User: The target is an ASCH domain-containing protein from Caldiarchaeum subterraneum, paired with an 82-residue minibinder.

Target: MEKKWTAKNSGSELDGLIVKQPYANQIINRLKKWEMRTKPPPKEKIGRRIYLLSAGYVLGIIMITGVKGPFNQRELKQYQRFHLGASPRYKYAWVVKVVKKFRRPRKYVHPWGAQVWVRDVKYAR

Starting binder: DDEEDGISDAEVLAQNEEVKKQIRKLLKKSKNKAKLREIARKLRAIKRKARAGKATLDDKIEFFRLVAMVEKIAHEDAEANQ

This is the structural model for those sequences.
């Protein structure tokens, strides 16, 4: 039987936030400071480390440190450099800080149907 | 080996200026003044380490966790004033 786990590869207790490309790369590379959403983040996620997830991979660790908005259209144009052209229907900015960027993204187990959050992210074997 | 550290000293220093202003505004009417003063003291200690180039990654993570706590207190204060 082939061993696929090491002690260093045990699951972390961090949740993960799913972000579509190219926005996830913009965030992890510090080009985009705000993740734009239709709702504020759940309060319990604020100040916690979370994985940044995109396209089946963990890109690194981020932290939501604040919330801005809701914004009107004039304000969204004013803050373009923070959100990099997100859809106008996304009225809330989740202020994100990159804690750690992984040099090599890591595959994770994606629960069927998850679109925003993955609880207790596990790396794939 | 596969990791790249994420938080720079410059990021802490820049955020410190923003959070100082937020705390000063909150201290005028907050129900959580003692907590805010404690957080301010801790933020200043970490900022001093970052200015000296001596802040660890754990120090910087704690700095932004404390920034997030200020945001939570601001939300609590706003709800109390409704």
């Amino acid at each position: 039987m082939e061993k696929k786990w090491t002690a260093k590869n045990s699951g972390s207790e961090l949740d993960g936030l799913i972000v579509k490309q190219p926005y996830a790369n913009q965030i992890i590379n510090r080009l985009k400071k705000w993740e734009m959403r239709t709702k504020p983040p759940p309060k319990e996620k604020i100040g916690r480390r979370i994985y940044l997830l995109s396209a089946g991979y963990v890109l690194g660790i981020i932290m939501i440190t604040g919330v801005k908005g809701p914004f009107n259209q004039r304000e969204l144009k004013q803050y373009q450099r923070f959100h990099l052209g997100a859809s106008p229907r996304y009225k809330y900015a989740w202020v994100v800080k990159v804690v750690k960027k992984f040099r090599r993204p890591r595959k994770y187990v994606h629960p069927w149907g998850a679109q925003v959050w993955v609880r207790d992210v596990k790396y794939a074997r | 080996d596969d990791e790249e550290d994420g938080i720079s000293d410059a990021e802490v220093l820049a955020q410190n200026e923003e959070v100082k202003k937020q705390i000063r505004k909150l201290l005028k009417k907050s129900k959580n003044k003692a907590k805010l003063r404690e957080i301010a003291r801790k933020l200043r200690a970490i900022k001093r380490k970052a200015r000296a180039g001596k802040a660890t990654l754990d120090d910087k993570i704690e700095f932004f966790r404390l920034v997030a706590m200020v945001e939570k207190i601001a939300h609590e204060d706003a709800e109390a004033n409704q």

What is the site like?

Model: It spans strands, adjoining loops and part of a helix, mixing lysines and arginines with hydrophobic residues. All structures and binding effects here are computed predictions, not experimental findings.

User: What does Phe64 to Trp, in the binder's third helix, do?

Model: Predicted binding is far weaker. Trp keeps Phe's packing against target Thr65 and Lys97 and adds Met63, but binder Ile7 loses its packing, and Glu11 and Glu79 lose salt bridges. The larger ring may shift the binder.

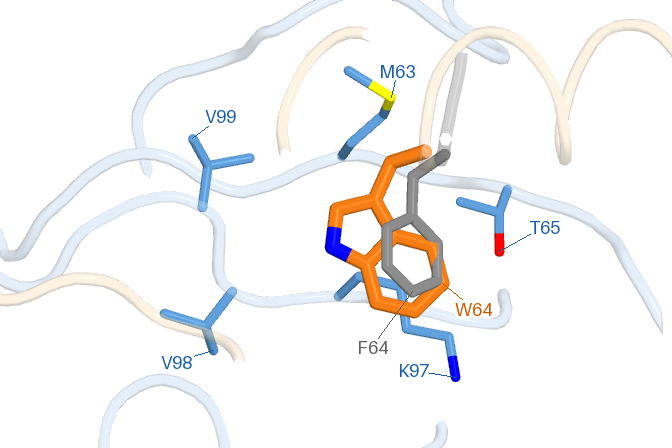
Phe64 to Trp, old side chain gray and new orange, with target Met63, Thr65 and Lys97 in blue. Dashes in these pictures mark polar contacts in a single prediction; the text goes by what most predictions agree on, which may be fewer bonds.

User: And Asp5 to Ser in the N-terminal loop, with Glu71 to Gln in the third helix?

Model: This mutant is much less likely to bind, by the model. Originally, Asp5 grazes target Arg30 and Val99, and Glu71 rests against target Gly66. The mutant cannot be placed reliably, and neither substitution can be blamed alone.

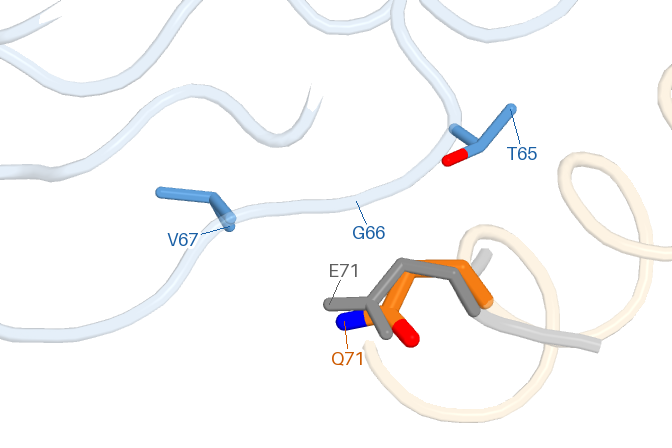
Glu71 to Gln, with target Thr65, Gly66 and Val67.

User: What about Glu71 to Asn alone?

Model: It is predicted to diminish binding sharply, leaving no dependable pose. The side chain facing target Gly66 becomes shorter and neutral, but that contact hardly explains the drop.

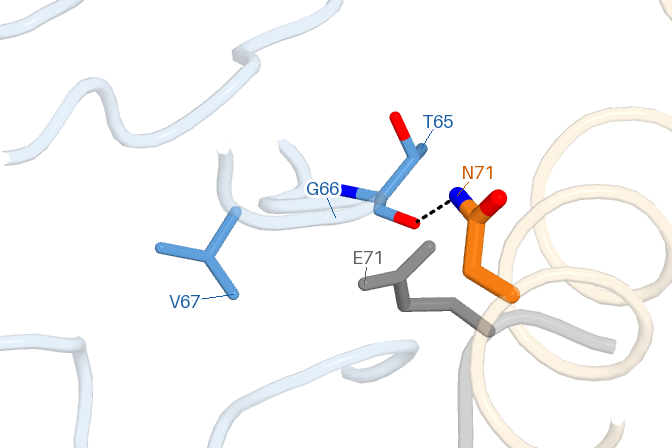
Glu71 to Asn, with target Thr65, Gly66 and Val67.

User: His75 to Tyr, further along that helix?

Model: Predicted binding is about the same. His packs against and hydrogen-bonds to target Lys43, whereas Tyr leans on target Val67, perhaps an even trade. The starting binder remains the best design so far.

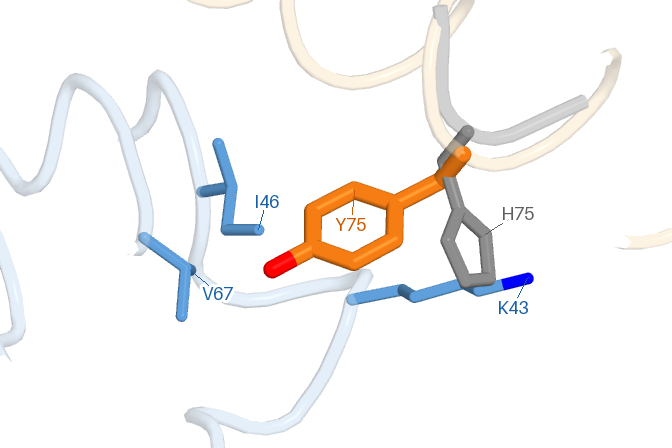
His75 to Tyr, with target Lys43, Ile46 and Val67.

User: Glu3 to Asp, in the loop?

Model: The mutant is predicted to bind far more weakly, with an uncertain pose. Glu3 only brushes target Arg103 and Asp keeps its charge, so the contacts offer no explanation.

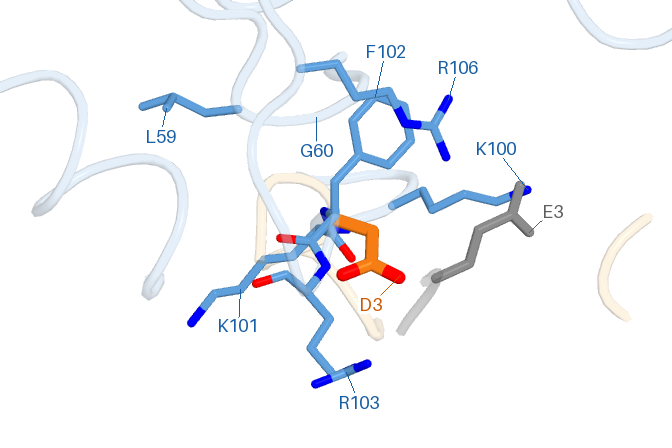
Glu3 to Asp, overlaid on the earlier pose, with target Lys101, Phe102 and Arg103.

User: Lys72 to Glu, in the third helix?

Model: Predicted binding is weaker. Lys lies against target Ile46 and hydrogen-bonds to its backbone, while Glu only skims target Lys43 and Ile46. Losing both reach and a hydrogen-bond donor probably matters.

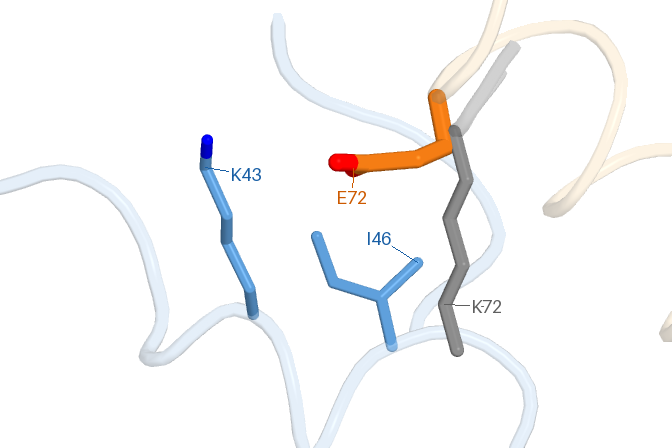
Lys72 to Glu, with target Lys43 and Ile46.

User: Ala68 to Met, one turn earlier?

Model: By the model, binding becomes much less likely. Ala's methyl group sits against target Ile46, and the mutant has no reliable placement, suggesting little room for a long side chain.

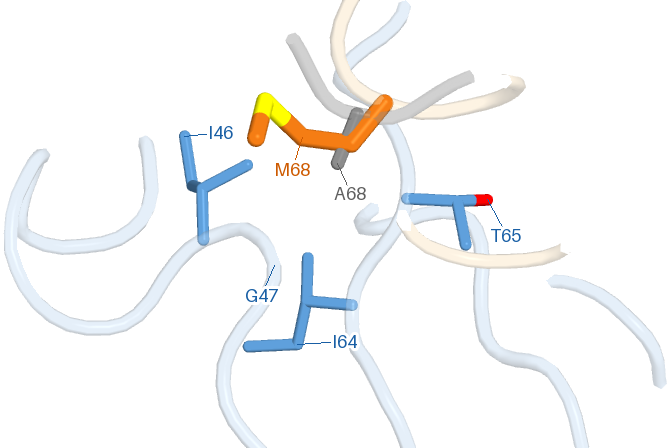
Ala68 to Met, with target Ile46, Gly47 and Thr65.

User: Glu4 to Asn, Glu11 to Asp and Ala68 to Trp together?

Model: Predicted binding is far weaker, and the pose is unresolved. Originally, loop residue Glu4 pairs backbones with target Lys101, and first-helix Glu11 forms salt bridges with target Arg30 and Lys97. A shorter acid or crowding near target Ile46 could hurt, but the effects are inseparable.

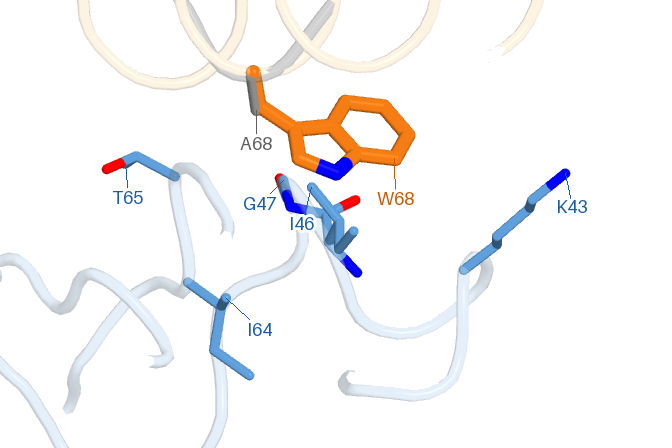
Ala68 to Trp, overlaid on the earlier pose, with target Ile46 and Thr65.

User: Glu11 to Gly by itself?

Model: This is predicted to diminish binding greatly, with no trustworthy pose. Gly removes the carboxylate bridging target Arg30 and Lys97, and may also loosen the helix.

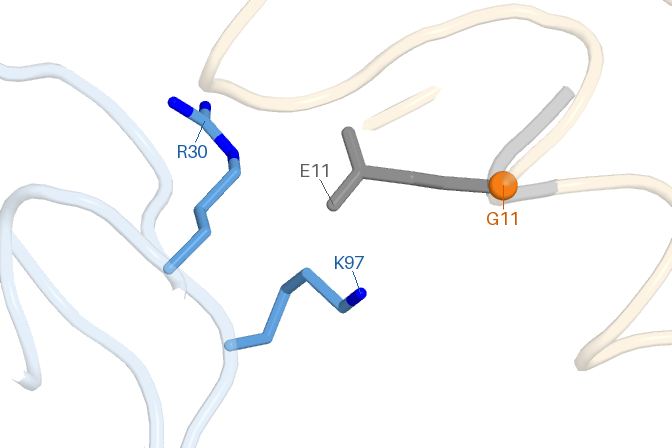
Glu11 to Gly, overlaid on the earlier pose, with target Arg30 and Lys97.

User: Gly6 to Asp in the loop, plus Ile61 to Tyr and Glu71 to Ser in the third helix?

Model: The model finds this mutant much less likely to bind and cannot position it confidently. Beforehand, Gly6's backbone hydrogen-bonds to target Arg30, Ile61 meets target Val99, and Glu71 meets target Gly66. Tyr might overfill its spot, though nothing isolates that.

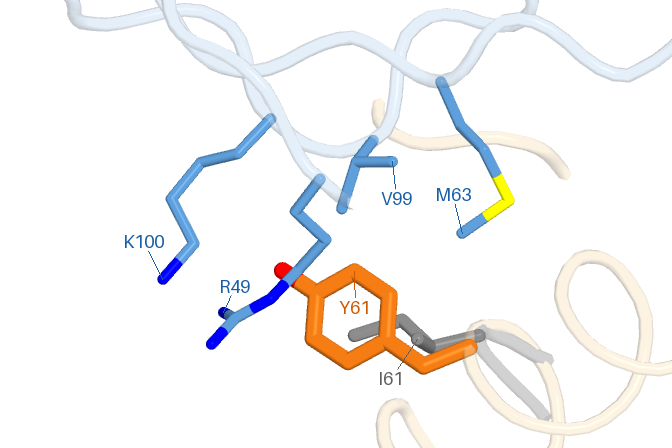
Ile61 to Tyr, overlaid on the earlier pose, with target Arg49, Met63 and Val99.

User: Phe64 to Trp combined with His75 to Tyr?

Model: Predicted binding is far weaker. With no credible pose, the fate of the old contacts with target Thr65, Lys97 and Lys43 is unknown. The single mutants point to Trp as the likelier cause.

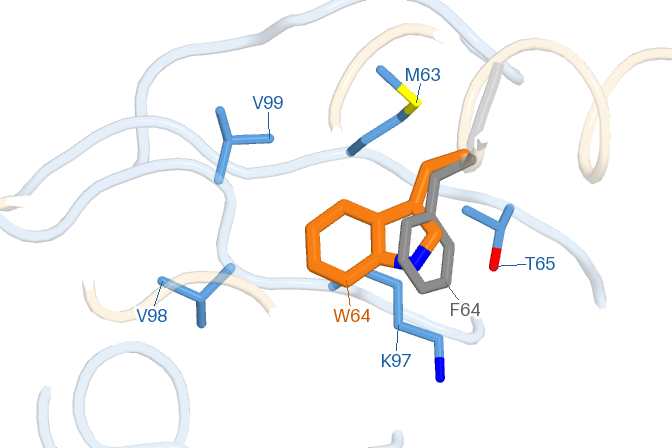
Phe64 to Trp, with target Met63, Thr65 and Lys97.

User: Ile7 to Val, in the loop?

Model: The mutant is predicted to bind much more weakly. Ile presses on target Val99, which Val, one carbon smaller, scarcely reaches. Binder Lys72's hydrogen bond and Glu79's salt bridge also vanish, so this hydrophobic contact may help seat the whole binder.

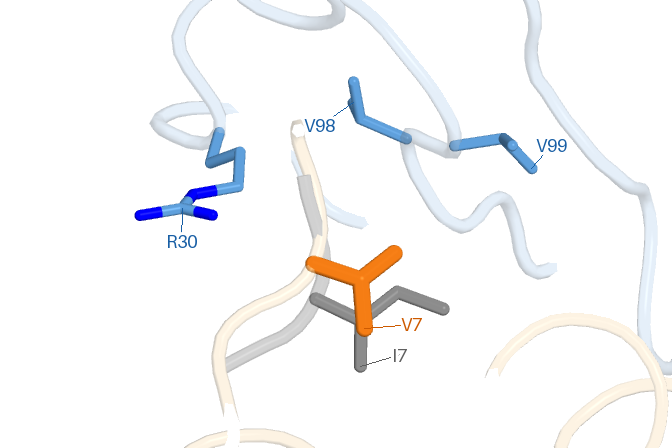
Ile7 to Val, with target Arg30, Val98 and Val99.

User: Lys72 to Met?

Model: This substitution is predicted to boost binding and is carried forward. Met gives up the hydrogen bond to target Ile46's backbone but still packs against that residue. Considering Glu's result too, a long nonpolar chain seems to suit this spot.

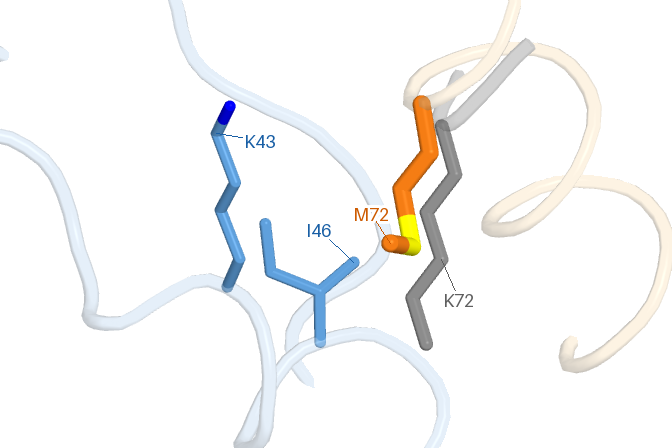
Lys72 to Met, with target Lys43 and Ile46.

User: On that design, Glu3 to Asp, Gly6 to Val and, in the second helix, Leu43 to Met?

Model: Predicted binding is stronger, making this the best design so far. Position 6 trades its backbone hydrogen bond to target Arg30 for packing against target Lys100, and binder Ile7 gains backbone pairing with target Val99. Position 3 stays peripheral, and position 43 makes no lasting contact. Val may favor a strand-like shape, but no substitution earns sole credit.

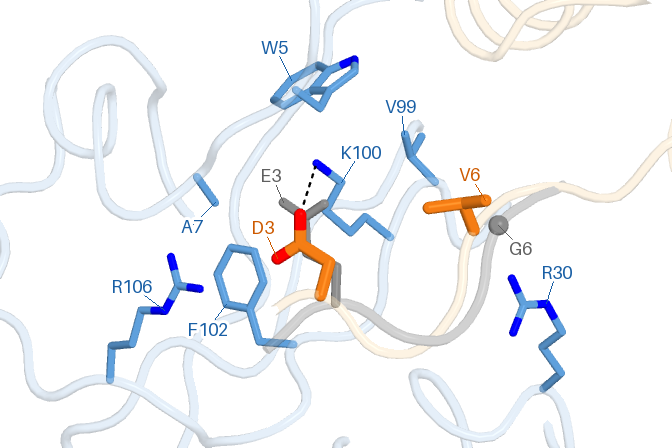
Glu3 to Asp and Gly6 to Val, with target Arg30, Val99, Lys100 and Phe102.

User: Glu11 to Ser with Phe64 to Leu?

Model: The pair is predicted to diminish binding. Ser loses the salt bridges to target Arg30 and Lys97, while Leu keeps target Lys97 but swaps Thr65 for Met63. The binder's loop finds new contacts but loses backbone pairing with target Val99 and Lys101. Either substitution could be responsible.

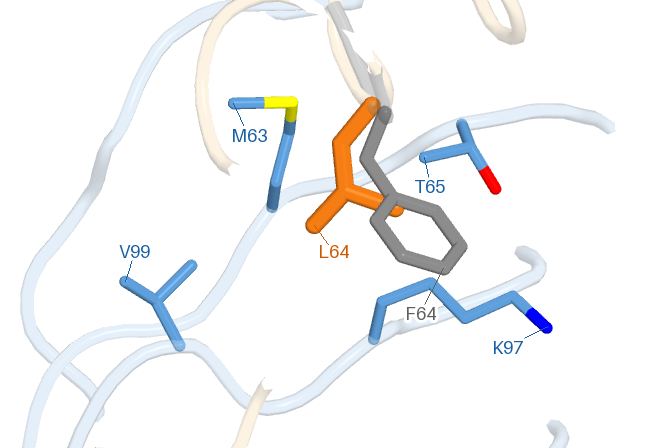
Phe64 to Leu, with target Met63, Thr65 and Lys97.

User: Glu71 to Val?

Model: Predicted binding is far weaker. Val still touches target Gly66, but the binder's distant loop shifts: Val6 replaces Ile7 in pairing with target Val99, and Asp5 trades its bonds with target Arg30 and Lys101 for a salt bridge to Lys100. Val's low helix propensity might contribute.

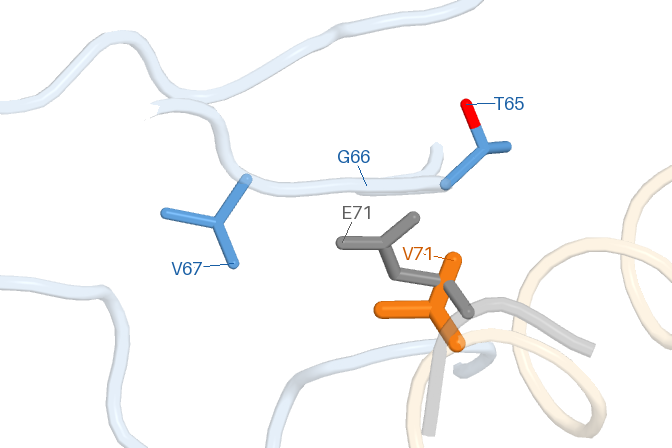
Glu71 to Val, with target Thr65, Gly66 and Val67.

User: Glu71 to Asn with His75 to Tyr?

Model: This mutant is predicted to bind more tightly, and both substitutions are kept. Asn replaces packing against target Gly66 with a hydrogen bond to target Thr65's backbone. Tyr grazes target Pro40, whereas His by now has no stable contact. Asn alone sharply weakens predicted binding in the starting binder, so any benefit apparently depends on Tyr or the earlier substitutions.

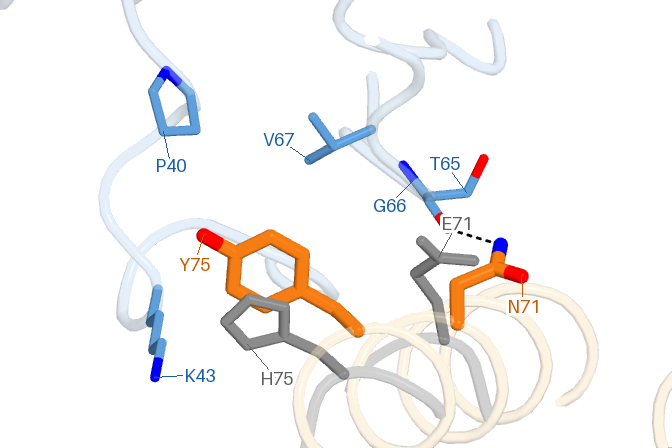
Glu71 to Asn and His75 to Tyr, with target Pro40, Thr65 and Gly66.

User: Asp1 to Glu, Glu11 to Phe and, in the third helix, Glu76 to His?

Model: Binding is much less likely, by the model, and no convincing pose emerges. Beforehand, Asp1's backbone hydrogen-bonds to target Arg103, and Glu76 brushes target Lys43. Phe cannot form Glu11's salt bridges, a plausible but unisolated cause.

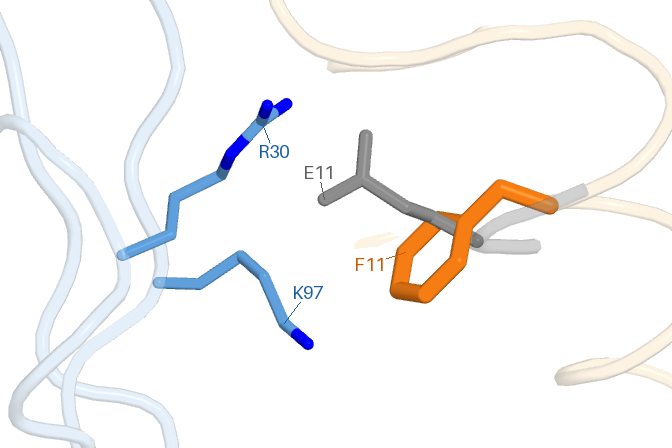
Glu11 to Phe, with target Arg30 and Lys97.

User: Which design is best overall?

Model: The one carrying Glu3 to Asp, Gly6 to Val, Leu43 to Met, Glu71 to Asn, Lys72 to Met and His75 to Tyr. It is predicted to bind far more tightly than the start, with a confidently modelled interface.

Final binder: DDDEDVISDAEVLAQNEEVKKQIRKLLKKSKNKAKLREIARKMRAIKRKARAGKATLDDKIEFFRLVAMVNMIAYEDAEANQ

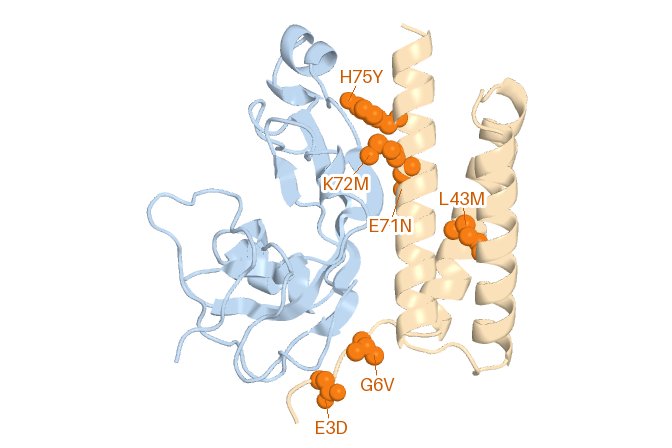
The final complex, target pale blue and binder pale orange, with side chains that differ from the start as orange spheres.

User: What does this target want from a binder?

Model: The predictions favor an acidic loop that pairs backbones with target Val99 and Lys101, with binder Val6 against target Lys100 and Ile7 against target Val99. They also favor salt bridges from binder Asp2 to target Arg104, Asp5 to target Arg30, and Glu11 to target Arg30 and Lys97.

Along the third helix, they favor Ile61 against target Val99, Phe64 against target Thr65 and Lys97, a small Ala68, and nonpolar Met72 against target Ile46. In this setting, alongside Tyr75, binder Asn71 supplies an amide for target Thr65's backbone.

They disfavor enlarging binder positions 64 or 68, shortening Ile7, removing Glu11's charge, and placing Val at 71 or Glu at 72.